A tryptophan in a loop near the start of the chain was the most distinctive residue of the site, offering both a broad aromatic ring and a hydrogen-bond donor. The target was a DUF6950 domain-containing protein from Rhodobacterales, possibly a single domain of it, and the binder was an 80-residue miniprotein. All structures and binding outcomes described here were computational predictions, and none was measured.

Target sequence: MKPLYVMMHRWAATPFVWGESDCCLCLADWYNHVHGKDPAAHLRGQYCDALSCQRLCGWFSDPVTVIENCLETVGGRPLIDAPALGDVGVILIRSKDDDRPLPAGAIWLGDCWGCKGPTGATTINAQATRSLAVWGIGYEG

Starting binder sequence: QKKSSDEEDFKAISEYVERINDDDVSDDSSFYSFFKAQFDELYIELIKEIKRSGNKKLFEKFRDFLKKYSNSPEIKKALQ

The predicted pose of the binder on its target:
Amino acid sequence: MKPLYVMMHRWAATPFVWGESDCCLCLADWYNHVHGKDPAAHLRGQYCDALSCQRLCGWFSDPVTVIENCLETVGGRPLIDAPALGDVGVILIRSKDDDRPLPAGAIWLGDCWGCKGPTGATTINAQATRSLAVWGIGYEG
Amino acid sequence: QKKSSDEEDFKAISEYVERINDDDVSDDSSFYSFFKAQFDELYIELIKEIKRSGNKKLFEKFRDFLKKYSNSPEIKKALQ
């Protein structure tokens, strides 16, 4: 079983908990699996709700910069235009019942984006969203 | 990273929300309501902090912002 699908299964089996297993830290868990270094070591256990997350790092107001700063602690990764398998992105999502787009952290699964949710993981069709930023992670597996 | 103040949080959030509001994306996400709930959780907590601080001018600005960008019953209750 490919490591990326194992990671998505772990997301599905792990409850959402701020500061332990959330939309930011799940991306860092993936990076750590690929490279053996934790880009979010400085964030783990340091916040426990949305407001403390925002105050510590700015996740809700600038998730792109949060991911960039985290990656810089482990040597940095390039911003790229088109994702390869296992690359990390910030994507915009929208509901038919609400016209406000919202940002979400995601991993490129080859033909769709994988995202951490409240009771698991889901996929988002690439044609249904736009990326604000994509980082080349170097998984290519 | 430096912790932000209530005013810095409001400025950062409002500028970001206004910047992304115009993106043309299709309506296809089953997780949209989850992400919306995360933003609403932040808004409710920030309302509480601004009220506790006694900053009435900032509260009025945030209330006006929320009328435009959120209609959740929980936010309406928190603004009372």

The starting binder, which could not be placed reliably on the target, served as the first reference. Each design was made by mutating the current reference and was compared with it.

## Design 1: K3E

K3E was expected to make little difference to binding. It reversed a charge in the loop at the binder's N-terminus, but neither version had a reliable pose from which to read contacts. The mutation was not kept.

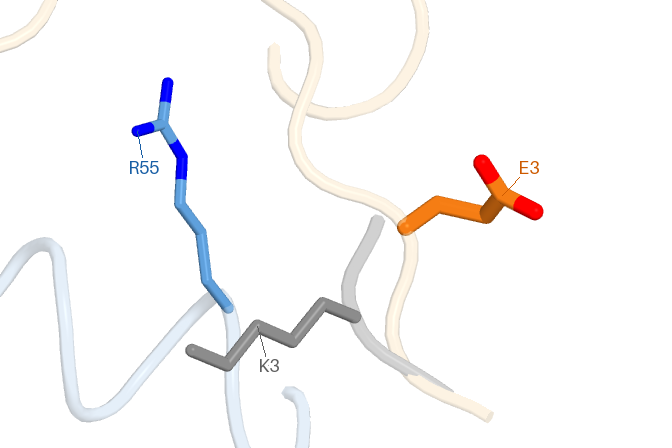
K3E near target R55, with the old side chain in gray, the new one in orange and target residues in blue. The close-ups each come from a single predicted structure, whose polar contacts are dashed; some don't hold up in repeat predictions, and the text doesn't count them.

## Design 2: I20M

I20M likewise left predicted binding about where it was. A flexible methionine replaced a branched isoleucine in the binder's first helix, and the complex remained undefined. The starting sequence stayed the reference.

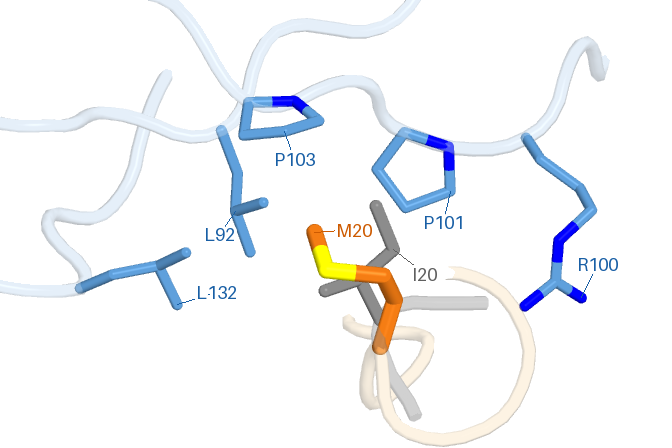
I20M with target L92, R100, P101, P103 and L132.

## Design 3: F34M and F39W

Together, F34M and F39W were expected to help, and the binder now adopted a credible pose. Both lay in its second helix. M34 rested against target K116, G117 and T122, while W39 covered target F60, L102 and P103. A large indole plausibly suited that nonpolar patch, and methionine could bend to follow the surface around the glycine. Neither mutation was tested alone, so the credit belonged to the pair. This design became the reference.

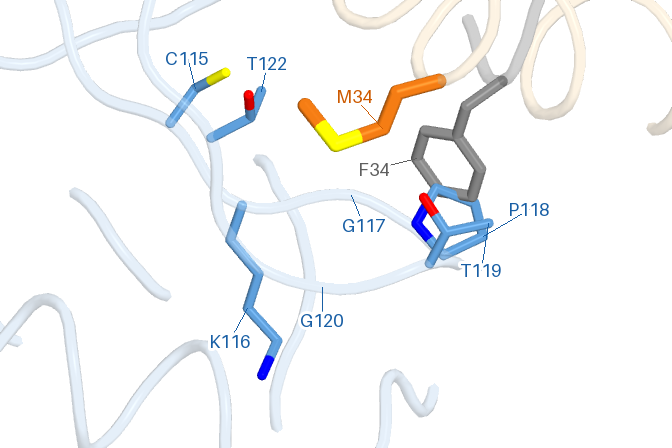
F34M beside the target segment from C115 to G120, and T122.

## Design 4: L42K

L42K was expected to hurt severely. In the reference, this leucine of the second helix had nestled among target A50, L51, Q54 and F60. With lysine there, the binder lost its defined pose. The likely cause was the cost of burying a charge in a largely hydrophobic patch, and the leucine was retained.

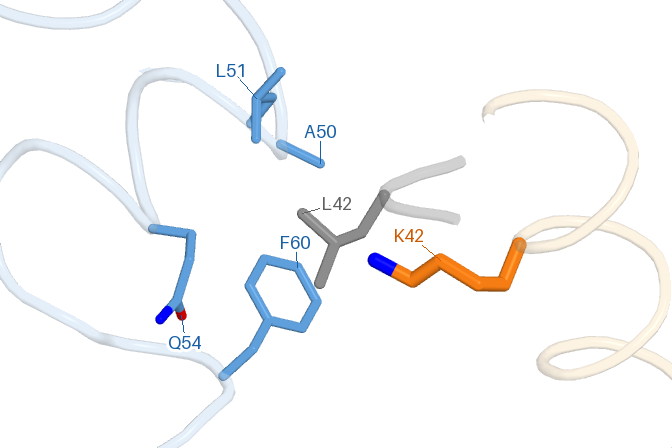
L42K with target A50, L51, Q54 and F60, shown with the two designs superimposed.

## Design 5: D23I

The loop mutation D23I was expected to help. The aspartate had formed a salt bridge with target R130 and a backbone hydrogen bond to target R94. Isoleucine gave these up and lay against target L92 and R130, suggesting that nonpolar contact was worth more here than an ion pair competing with water.

The interface also shifted elsewhere. Binder I13 reached target Q54 and binder M34 reached target P118, while binder I20, D28 and F31 lost contact with target P103, I124 and T123, respectively. D23I was carried forward.

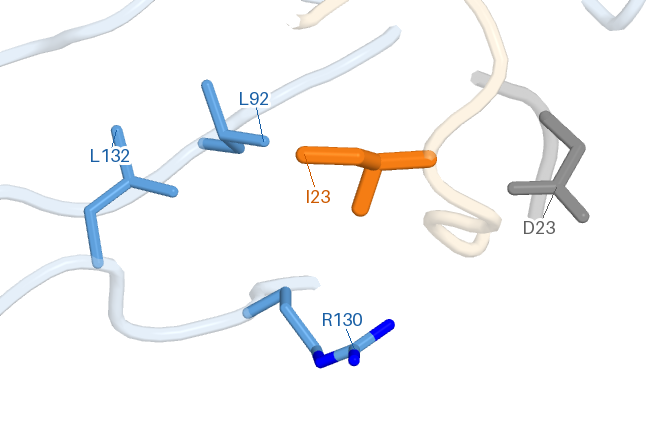
D23I with target L92, R130 and L132, shown with the two designs superimposed.

## Design 6: I20L and Q38M

Combining I20L with Q38M was also expected to help. In the first helix, I20 had only grazed target L92, P101 and P103, whereas leucine sat firmly against L92 and P103. In the second helix, M38 kept the glutamine's contacts with target W18, F60 and P118 and extended to target F16 and C23. Binder M34 also gained target T119.

Methionine probably matched this aromatic pocket better than a polar amide did, although the improvement could not be divided between the mutations. Both entered the reference.

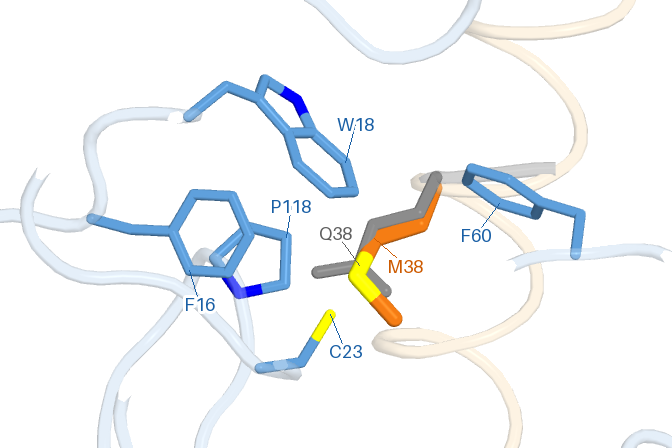
Q38M among target F16, W18, C23, F60 and P118.

## Design 7: S29R and E41L

S29R with E41L was expected to hurt badly. The loop serine had lightly brushed target R94 and S95, and the arginine found no lasting partner. In the second helix, E41 had hydrogen-bonded to target W18 and the backbone of target A50. Leucine could make neither bond and touched target P118 instead.

Losing those bonds was a plausible cause, but the added positive charge near target R94 could also have contributed, as could shifts in other contacts. Both mutations were dropped.

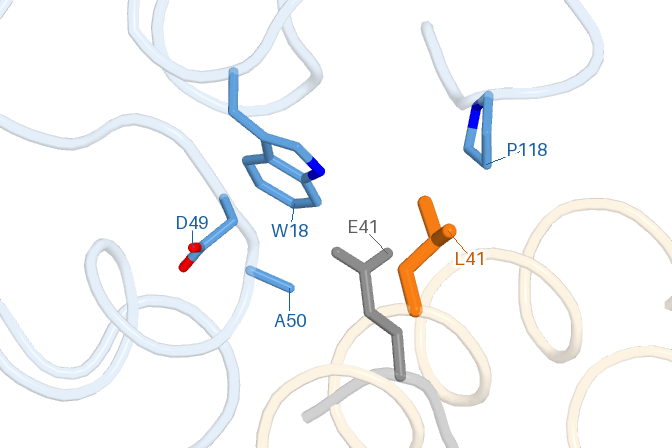
E41L with target W18, D49, A50 and P118.

## Design 8: S29D

At the same loop position, S29D was expected to hurt, despite making new contacts. Unlike the loosely engaged serine, aspartate lay against target S95 and K96, hydrogen-bonding to S95 and to the K96 backbone. It also came close to target D97, and repulsion between the carboxylates may have outweighed the new bonds. Serine was retained.

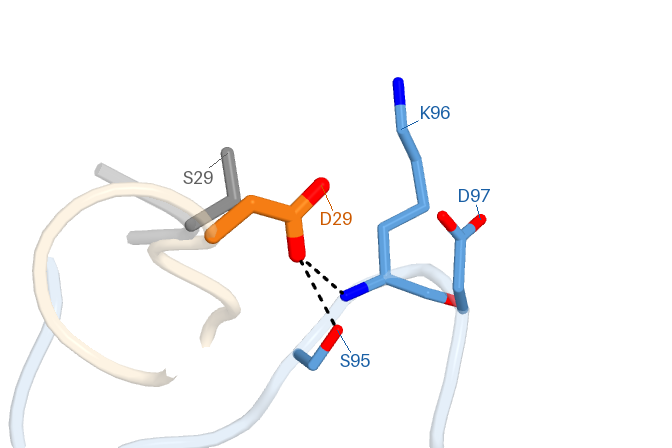
S29D beside target S95, K96 and D97.

## Design 9: L46A

L46A was expected to hurt considerably. This leucine in the second helix had leaned on target L51, which alanine could scarcely reach, and binder M34 also lost target T122. The penalty was large for so modest a change in contacts, so the leucine may also have supported the binder's own fold. The reference was unchanged.

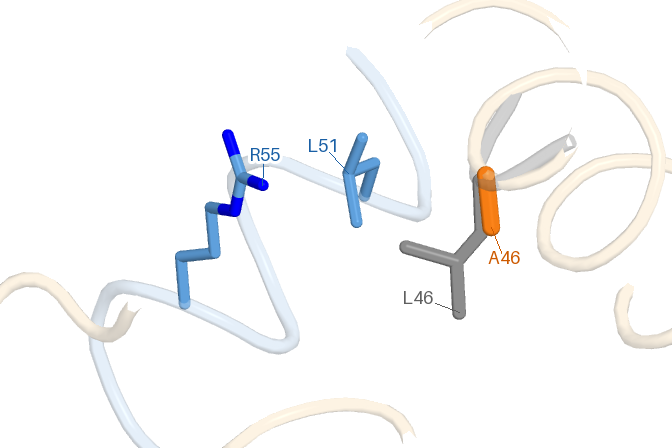
L46A near target L51 and R55.

## Design 10: V25E and E41D

Paired, V25E and E41D were expected to hurt greatly, and no dependable pose remained. The loop valine had lain against target L92, I93, R94 and T129, a partly hydrophobic surface that probably disfavored a carboxylate. At binder position 41, aspartate kept the charge but may have been too short to reach target W18 and A50. Either mutation could have been responsible, and neither was kept.

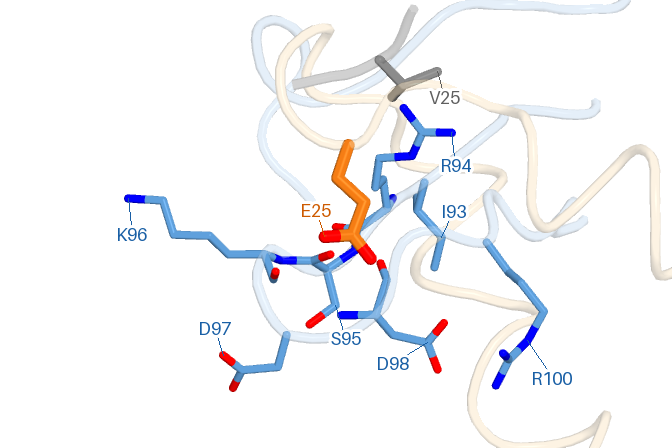
V25E with the target segment from I93 to D98, and R100, shown with the two designs superimposed.

## Design 11: K36E

K36E was expected neither to help nor to hurt appreciably. The lysine, in the second helix, had only skimmed target D98, R100 and L102, and glutamate skimmed L102 alone. Binder Y32 meanwhile moved from target D98 to D99. Tolerance of a charge reversal suggested a peripheral position, and the reference stood.

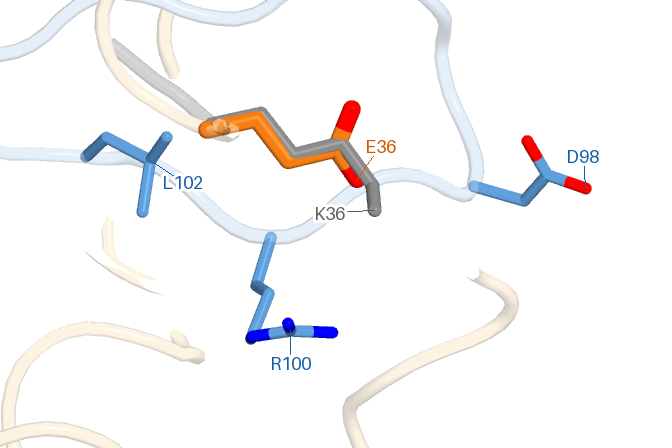
K36E near target D98, R100 and L102.

## Design 12: K36M

Predicted binding was also essentially unchanged by K36M. Methionine made fuller contact with target L102 than lysine had, but other contacts were rearranged, including the loss of those from binder V25 to target R94 and from binder E45 to target D49. Positive, negative and nonpolar side chains thus fared alike here, and lysine stayed.

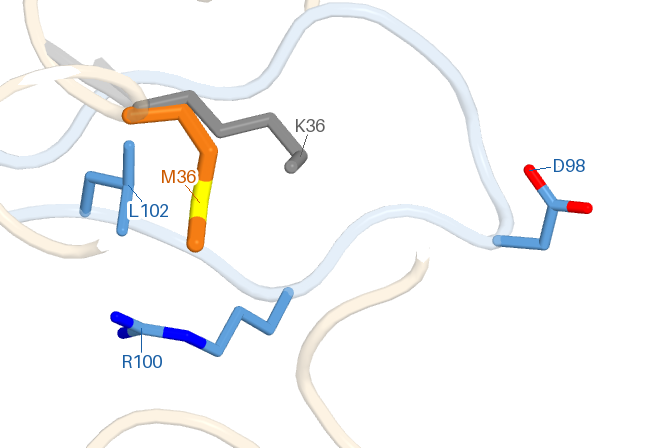
K36M near target D98, R100 and L102.

## Design 13: N21Y

N21Y, in the first helix, was expected to hurt. Asparagine had made glancing contact with target D99, R100 and P101, and the larger tyrosine was just as loosely engaged with D99 and P101. The contacts did not explain the decline. The mutation was discarded.

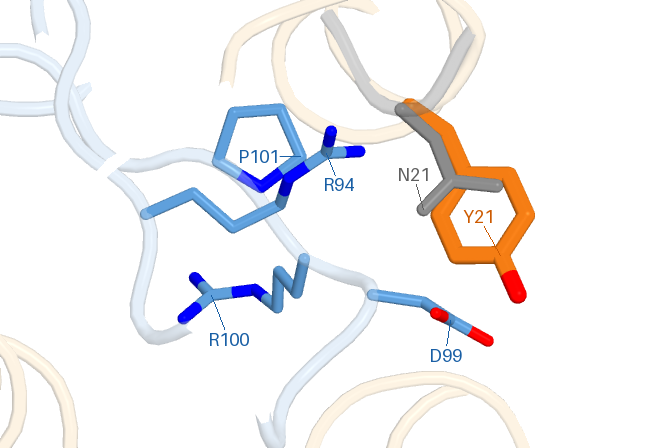
N21Y with target R94, D99, R100 and P101.

## Design 14: Y16Q and D28E

The combination of Y16Q and D28E was expected to hurt. In the first helix, Y16 had spread across target S61, P63 and P103. Glutamine lost P63, although it hydrogen-bonded to the backbone of target F60. In the loop, D28 had been only marginally in contact with target R94 and A128, while E28 formed a backbone-to-backbone hydrogen bond with R94.

Aromatic rings stack well on prolines, so removing the tyrosine may have cost more than the new bonds returned. Neither mutation was isolated, and both were set aside.

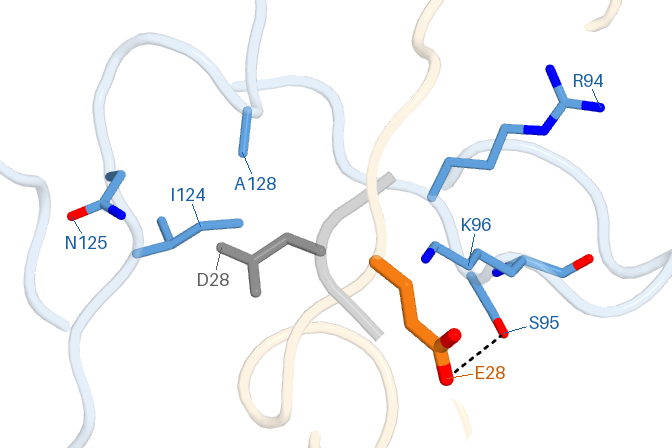
D28E with target R94, S95, K96, I124, N125 and A128.

## Design 15: F31G

F31G was expected to help. The loop phenylalanine had pressed against target T122 and I124, whereas glycine made only faint contact with target I93 and T122. However, neighboring binder S30 gained a hydrogen bond to the backbone of target T123, and binder M34 exchanged target T119 for K116. Removing the ring, or freeing the backbone, may have let the loop settle against the target's strand. This design became the reference.

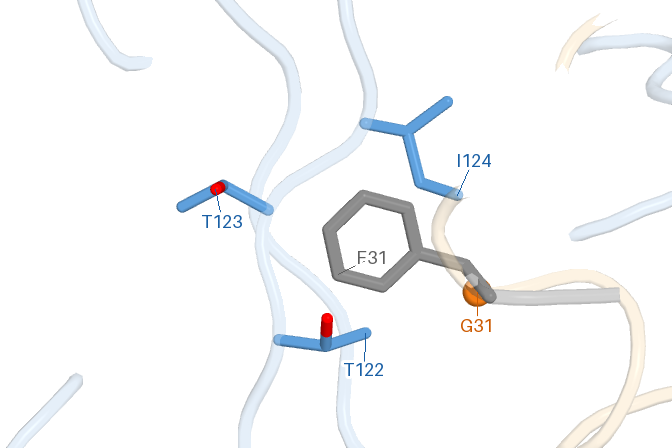
F31G beside target T122, T123 and I124.

## Design 16: E41Q

Little change in binding was expected from E41Q. Glutamine preserved the hydrogen bond to target W18 and the contact with target A50, though it packed less against W18, and binder S26 lost target A128. This suggested that reach and hydrogen bonding mattered more than charge at this position in the second helix. Glutamate was retained.

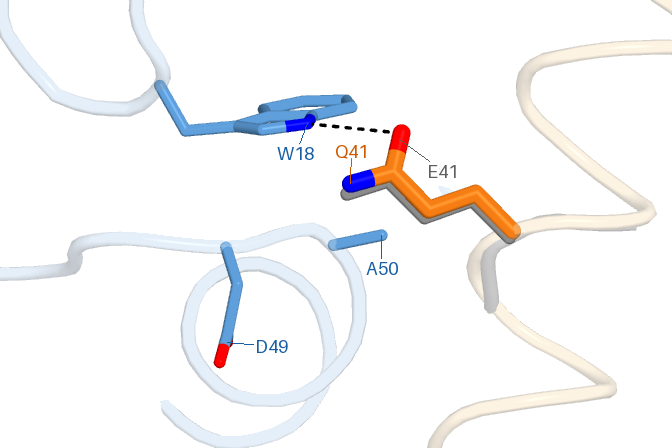
E41Q with target W18, D49 and A50.

## The resulting binder

Design 15 was the best overall, carrying I20L, D23I, F31G, F34M, Q38M and F39W. It had a confidently modelled interface and was expected to bind far better than the starting sequence.

Final binder sequence: QKKSSDEEDFKAISEYVERLNDIDVSDDSSGYSMFKAMWDELYIELIKEIKRSGNKKLFEKFRDFLKKYSNSPEIKKALQ

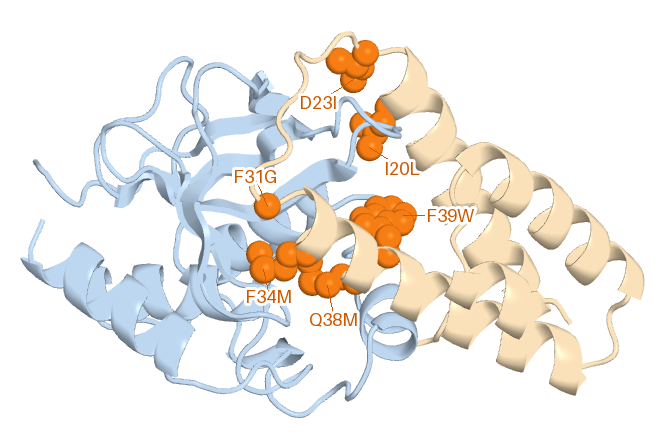
The whole final complex, with the target in pale blue, the binder in pale orange and the side chains that differ from the start as orange spheres.

## What the predictions favored

The predictions favored a hydrophobic face on the binder's second helix. Leucines at 42 and 46, near target L51, had the most direct support. M38 in the pocket around target W18 and F60, W39 on target L102 and P103, and M34 along target K116 to P118 completed that face, although each arrived with another mutation. Binder F35 and Y32, never varied, covered target I93. Beside this face, position 41 accepted glutamate or glutamine, both long enough to hydrogen-bond to target W18.

The binder's first helix and following loop supplied more nonpolar contact, with Y16 against target P63 and P103, and L20, I23 and V25 around target L92. Glycine was preferred to phenylalanine at binder position 31, and position 36 was permissive. Binder D6 and D9 formed salt bridges with target R55, but their contribution was untested.

The predictions argued against burying a charge at binder position 42, shortening 46, placing an acid at 29 near target D97, or putting tyrosine at 21. Less certainly, since these changes came in pairs, they also disfavored a charge at 25, arginine at 29, loss of the ring at 16, and a short or nonpolar side chain at 41.